# Side-chain changes in a minibinder against a DUF4183 domain-containing protein

The starting design is a 65-residue minibinder that lays its helix and several strands against a DUF4183 domain-containing protein from Bacillales.

Target sequence: MSKSHKCKECGHKDCKCKGKKGERGKRGHRGHQGPPGPPGPPGPVIIPTDQRYFYITTSDIQTPVAIPANQFTNDNGTLTTTFANLGQNSYSNLYINGILQEGSLYTLNVGTLTINLNSSTIYTGTPIILEIVAFSAQIIP

Starting design: GGLLMKEIRLVKEGYELIIRMFREKNGRYTVTVMDDKTKEYAFMKENMPKPEAEKIVKTLHRLLQ

Computed backbone of the complex, before any changes:
């Protein structure tokens, strides 16, 4: 029942960050005759920000391995210097050859992705895709 | 809907939020955050594999507590 993404009046923010809100009210109360409906209730607005980083291996790589952020390009095709959005309010997805990896198989810091696939090898030409999603919330007092 | 797999209730001054994770019939997962006072969704993401859904629940729990 995800009224928020097909009914246009979800509470102000939506799961797709579409920012449409407040539109509601049923009807009501416009100019007329009835008063306007009450303002939407205050509450946190949760906003996701998604960053993706791409690297294709150029040689066989024995794990464990540390890959610097500057080996990756972002969604715009430009080189990365650090991984943005790392912090307590973020999560990451790592895909190796299109396969999502469990969080226990890698670690991140702003400059480095470290991968350990139980000492296995990543073969030449393997796409490695790192996605980092950060959430923010604005708490309305 | 789907089968409720996890629910975390968060009570803070002025609002109550419920984080839920569901397994849908197609084996994919949905995570929601609902404001329990208004019954409006503050967040929803559908159609995820389980590991991603679990990460989102954990991250939102840290953010909102």
């Amino acid at each position: 029942m995800s009224k928020s993404h097909k009914c246009k009046e979800c509470g102000h923010k939506d799961c797709k960050c579409k920012g449409k809100k407040g539109e509601r009210g049923k009807r009501g109360h416009r100019g007329h005759q009835g008063p306007p409906g009450p303002p939407g209730p205050p509450g946190p607005v949760i906003i996701p920000t998604d960053q993706r980083y791409f690297y294709i291996t150029t040689s066989d790589i024995q794990t464990p391995v540390a890959i610097p952020a500057n080996q990756f390009t972002n969604d715009n095709g430009t080189l990365t210097t650090t991984f943005a959005n790392l912090g307590q309010n973020s999560y990451s997805n790592l895909y190796i050859n299109g396969i999502l990896q469990e969080g226990s198989l890698y670690t991140l810091n702003v400059g480095t992705l470290t991968i350990n696939l139980n000492s296995s090898t990543i073969y030449t030409g393997t796409p490695i895709i790192l996605e980092i999603v950060a959430f923010s919330a604005q708490i309305i007092p | 809907g789907g089968l409720l797999m996890k629910e975390i209730r968060l009570v803070k001054e002025g609002y109550e939020l419920i984080i839920r994770m569901f397994r849908e019939k197609n084996g994919r997962y949905t995570v929601t955050v609902m404001d329990d006072k208004t019954k409006e969704y503050a967040f929803m993401k559908e159609n995820m594999p389980k590991p991603e859904a679990e990460k989102i629940v954990k991250t939102l729990h840290r953010l909102l507590q």

All structures and binding outcomes here come from computation, not measurement. The binder's strands meet target P44, I46, F135 and I139, while its helix runs along target Q88 to N93 and F135 to A137. Each round is compared with the baseline, the best design so far. Residues belong to the binder unless marked as the target's.

Round 1. The net result of Y15→L and L64→H is far poorer predicted binding. On the second strand, L15 keeps target P44 but loses the tyrosine's contact with target I139. At the helix end, H64 puts a more polar group against target I46, and the pose shifts. Either change could be responsible, and neither is kept.

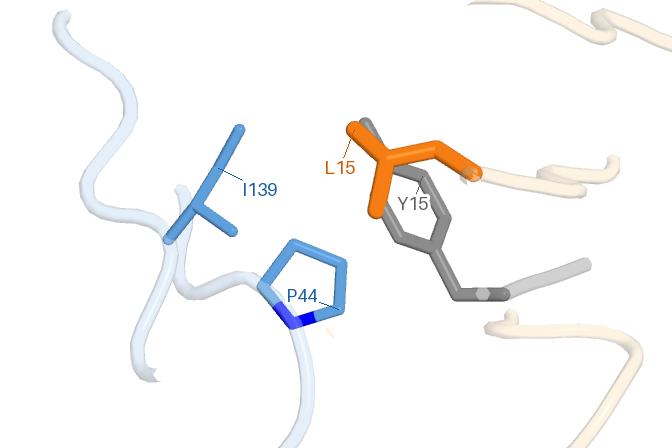
Y15→L beside target P44 and I139, with the old side chain gray, the new one orange and target residues blue. Only one of the repeated predictions is pictured each time, with dashes for its possible hydrogen bonds; the text counts only contacts that most of the models share.

Round 2. Evaluating E40→M and M44→V suggests essentially unchanged predicted binding. The pose shifts, but neither loop position 40 nor strand position 44 holds a lasting target contact before or after. The baseline stands.

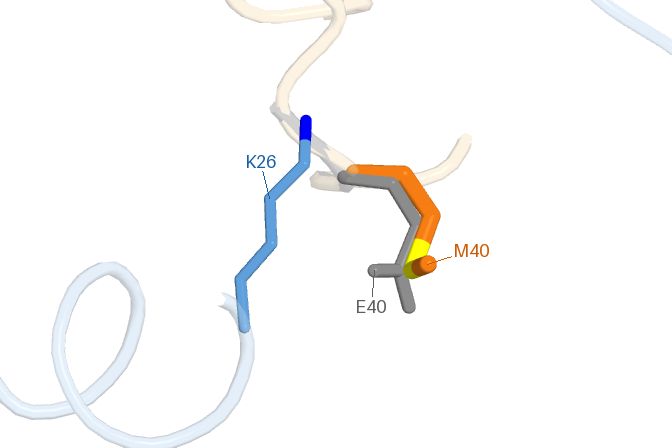
E40→M with target K26, the old binder overlaid on the new pose.

Round 3. Introducing E40→R and I56→V raises predicted affinity. R40 only grazes target G43, while the smaller V56 retains the helix contacts with target Y91 and F135. The binder resettles, gaining a backbone hydrogen bond between A42 and target I46, as L17 eases off target P44 and L63 off target A137. Valine may allow a better fit, but its effect is not isolated. Both changes enter the baseline.

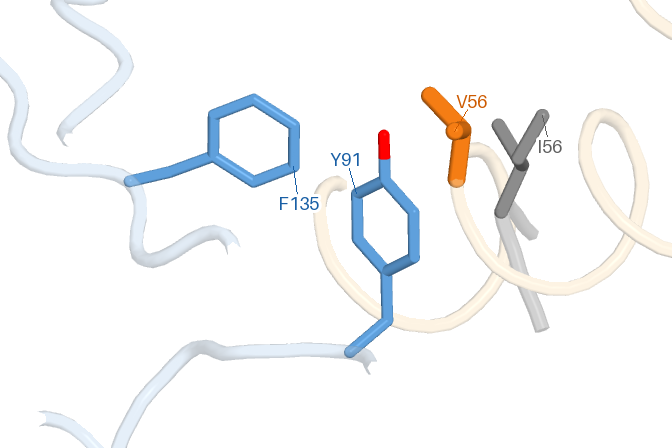
I56→V beside target Y91 and F135.

Round 4. The change modeled here is P51→L, and it appears to enhance binding. At the start of the helix, proline has no stable target contact, whereas leucine reaches target L100 and E102. The added nonpolar packing probably explains the gain, and L51 is carried forward.

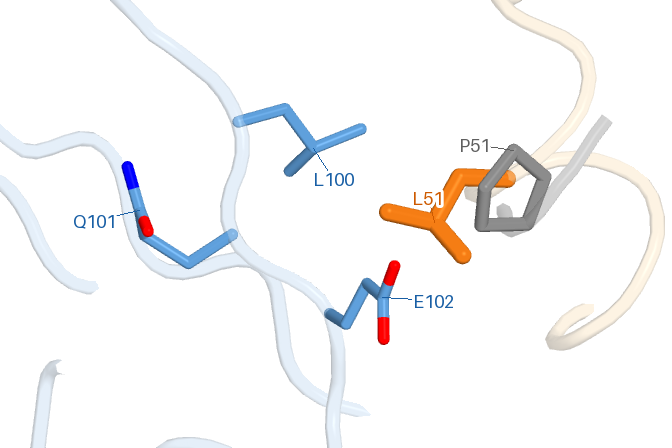
P51→L beside target L100, Q101 and E102.

Round 5. For V56→Y, the predicted effect on binding is strongly unfavorable. Tyrosine still meets target Y91 and F135, but P49, L51 and E52 lose packing against target L100, E102 and Y91, respectively. The bulky ring plausibly wedges the start of the helix away. V56 stays.

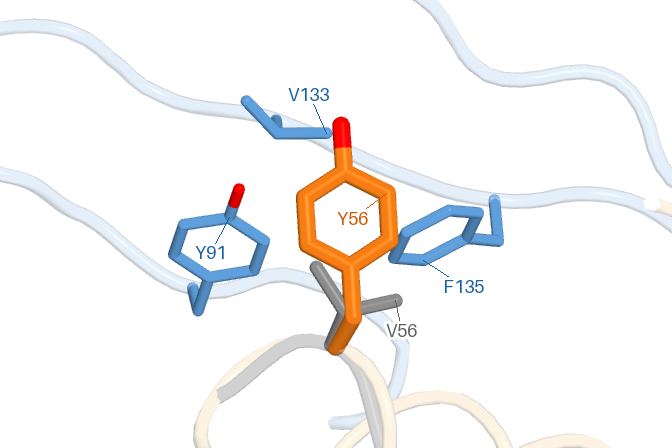
V56→Y with target Y91, V133 and F135, the old binder overlaid on the new pose.

Round 6. The net result of L64→Y is poorer predicted binding. Tyrosine keeps the contact with target I46 and adds target A137, but neighboring L63 loses target F135. A larger ring may disturb packing at the helix end, and L64 is retained.

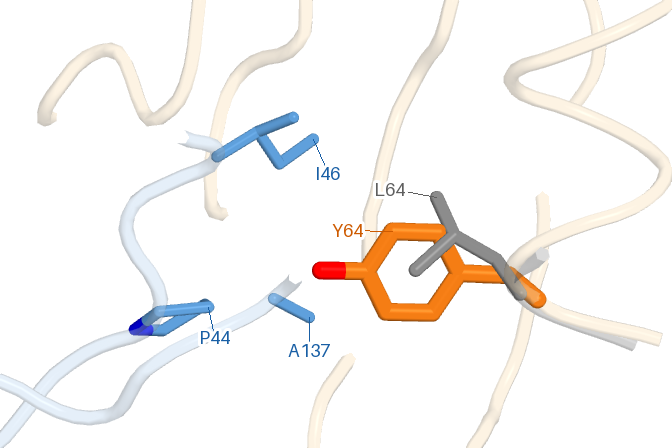
L64→Y beside target P44, I46 and A137.

Round 7. Modeling D35→Y and T59→Q suggests much poorer binding. On the third strand, Y35 turns a glancing contact with target P44 into packing and a hydrogen bond to its backbone. In the helix, Q59 keeps threonine's contacts, adds target Y91 and bonds to the backbone of target S90. However, A42 loses both its packing and its backbone bond with target I46, which may outweigh these additions. Both changes are dropped.

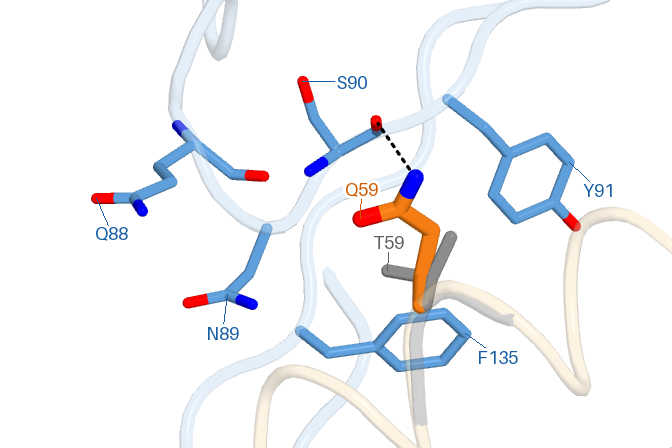
T59→Q with target Q88 to Y91 and F135, the old binder overlaid on the new pose.

Round 8. Introducing K12→W and L51→M raises predicted affinity. On the first strand, where lysine has no persistent partner, tryptophan lies against target P44, A137, Q138 and I139. The flexible M51 keeps target L100 and E102 and adds target Q101. Either or both could supply the gain, and both join the baseline.

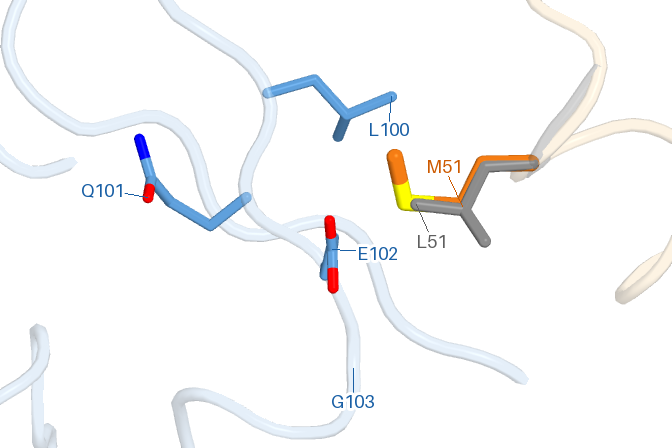
L51→M with target L100 to G103, the old binder overlaid on the new pose.

Round 9. Modeled together, R40→Y and L63→F appear to leave binding about the same. Y40 rests on target P41, which arginine only brushes, and F63 covers the same target residues as leucine. The pose shifts and gains packing elsewhere, but V56 loses target F135, so the effects may cancel. Neither change is kept.

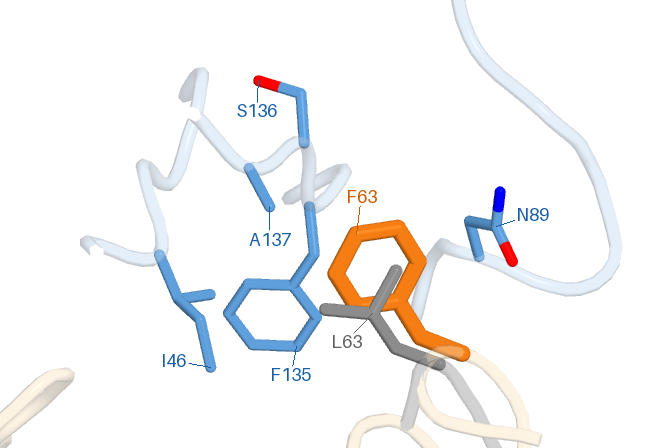
L63→F beside target I46, N89 and F135 to A137.

Round 10. For M44→E, the predicted effect on binding is negligible. Neither side chain engages the target consistently, which probably explains why a charge is tolerated here on the fourth strand. M44 remains.

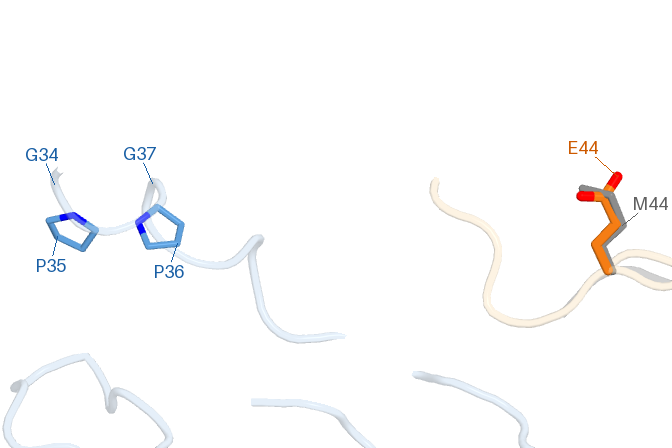
M44→E with target G34, P35, P36 and G37.

Round 11. The net result of W12→H is little difference in predicted binding. Histidine gives up tryptophan's broad packing and merely skims target A137, while Y15 picks up target G43. The contacts do not readily explain this tolerance, which cautions against crediting round 8 to tryptophan's packing alone. W12 stays.

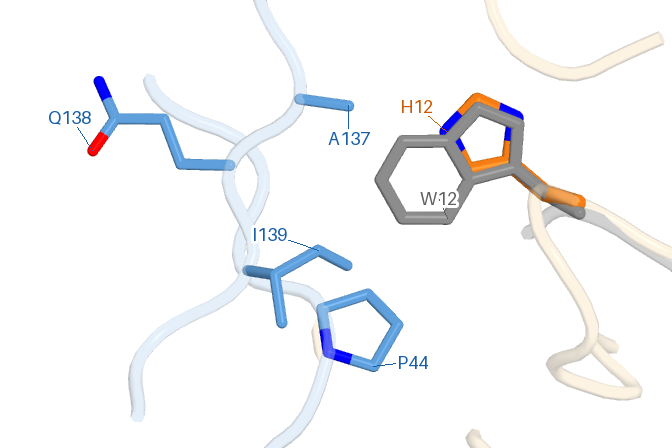
W12→H beside target P44, A137, Q138 and I139.

Round 12. Evaluating M44→F and V56→N suggests poorer predicted binding. Position 44 remains out of contact. N56 hydrogen-bonds to target Y91 but loses target F135, and packing thins around the start of the helix. A polar amide probably suits this aromatic patch less well than valine does. The baseline is unchanged.

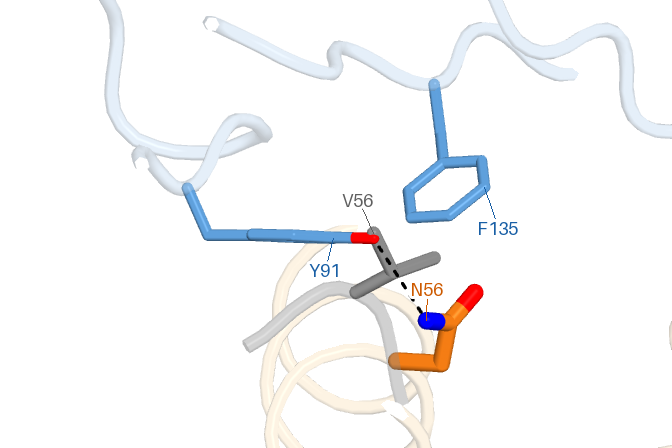
V56→N beside target Y91 and F135.

Round 13. Introducing M51→I and K58→E roughly preserves predicted affinity. The branched I51 gives up methionine's packing and only grazes target E102, and helix position 58 has no lasting partner with either charge. K55 switches a hydrogen bond from target N93 to target Y106. These contacts leave unclear why the lost packing costs so little. Neither change is adopted.

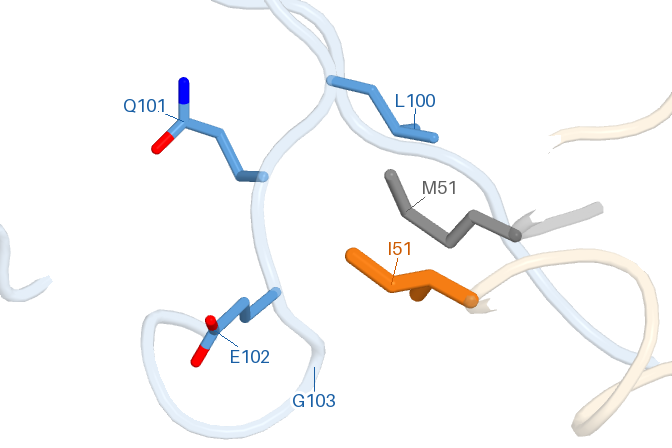
M51→I beside target L100 to G103.

Round 14. The pair modeled here is M51→S and V56→I, and it appears to impair binding. The small, polar S51 scarcely reaches target L100, and P49 loses that contact. I56 meets target Y91 and F135 as valine does. Weaker packing at 51 and extra bulk at 56 would fit rounds 4 and 3, but cannot be separated. Both changes are discarded.

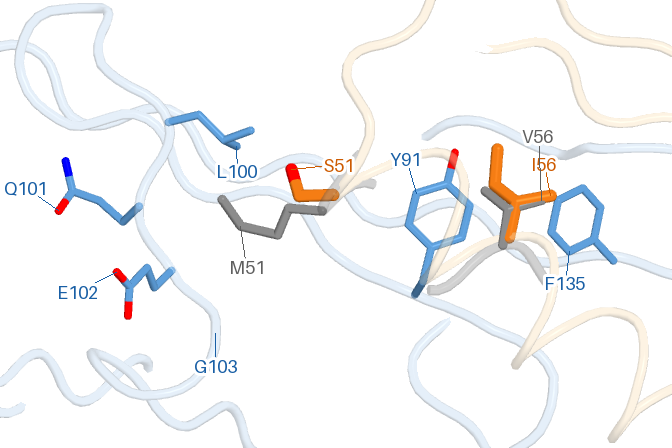
V56→I and M51→S with target Y91, L100 to G103 and F135.

Round 15. For M44→Q with L63→Y, the computed effect on binding is about neutral. Position 44 again has no regular partner. Y63 keeps leucine's contacts and adds a hydrogen bond to the backbone of target A137. As with F63, however, V56 loses target F135, possibly offsetting the gain. The baseline holds.

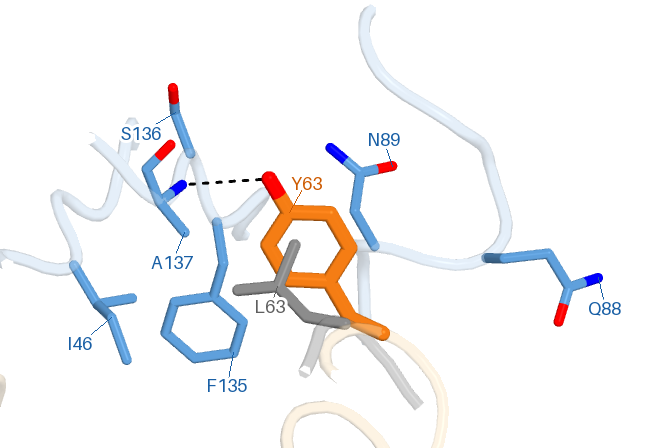
L63→Y beside target I46, Q88, N89 and F135 to A137.

Round 16. The net result of Y15→V and E52→L is weaker predicted binding. The short V15 keeps target P44 but loses target I139. L52 removes a negative charge near target E131 and still touches target Y91, but forfeits glutamate's hydrogen bonds to target Y91 and N93. These losses seem to outweigh any relief of repulsion, and neither change is kept.

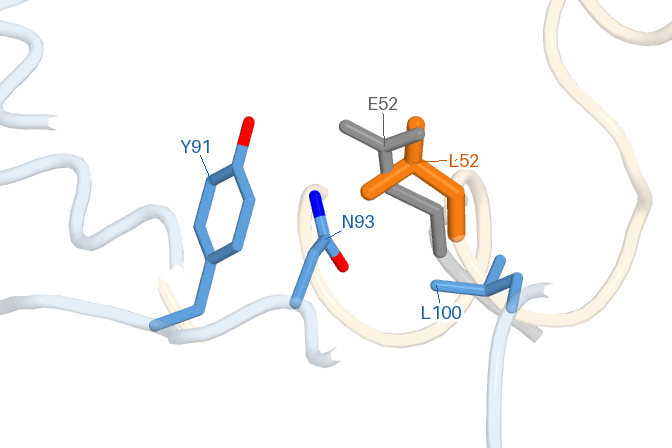
E52→L beside target Y91, N93 and L100.

Round 17. Modeling L17→D and K45→I suggests poorer binding. Like leucine, D17 makes only marginal contact with target P44, while I45 trades a faint contact with target Y91 for packing against target K3. The pose shifts, and P49 loses target L100. The contacts give no clear cause, though aspartate may sit poorly in a strand. Both changes are dropped.

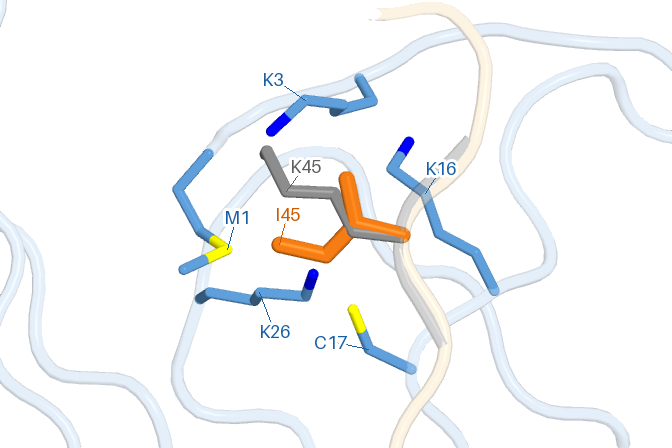
K45→I with target M1, K3, K16, C17 and K26, the old binder overlaid on the new pose.

The best design is that of round 8, which carries K12→W, E40→R, P51→M and I56→V relative to the start. It is predicted to bind far better than the starting design, and its interface is modeled with confidence.

Final design: GGLLMKEIRLVWEGYELIIRMFREKNGRYTVTVMDDKTKRYAFMKENMPKMEAEKVVKTLHRLLQ

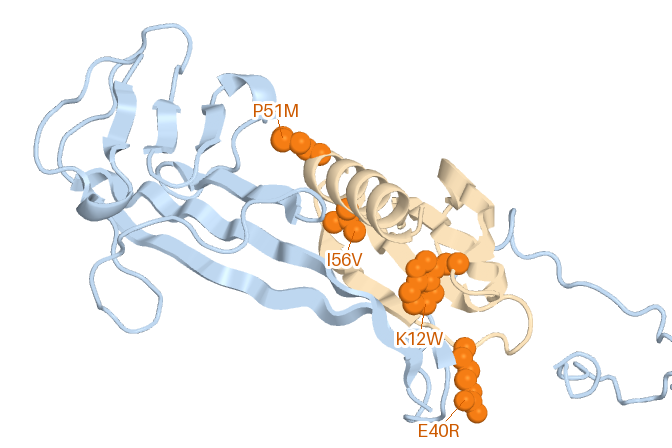
The final complex, with the target pale blue, the binder pale orange and side chains that differ from the start as orange spheres.

The predictions favor a largely nonpolar face against target I46, Y91 and F135, built from F43, V56, T59, L60, L63 and L64. Compact valine fares best at 56 and leucine at 64, whereas 63 also accepts aromatic rings. At 51, a sizable hydrophobic side chain such as methionine or leucine suits target L100 to E102. Every improved design also retains Y15 against target P44 and I139, E52 beside its hydrogen-bond partners, target Y91 and N93, and the backbone bond from A42 to target I46. Position 12 accepts tryptophan or histidine, and 40 and 44 tolerate varied chemistry.

The predictions disfavor tyrosine at 56 or 64. On the weaker evidence of paired changes, they also disfavor asparagine at 56, serine at 51, smaller side chains at 15, and new hydrogen bonds gained at the expense of existing packing.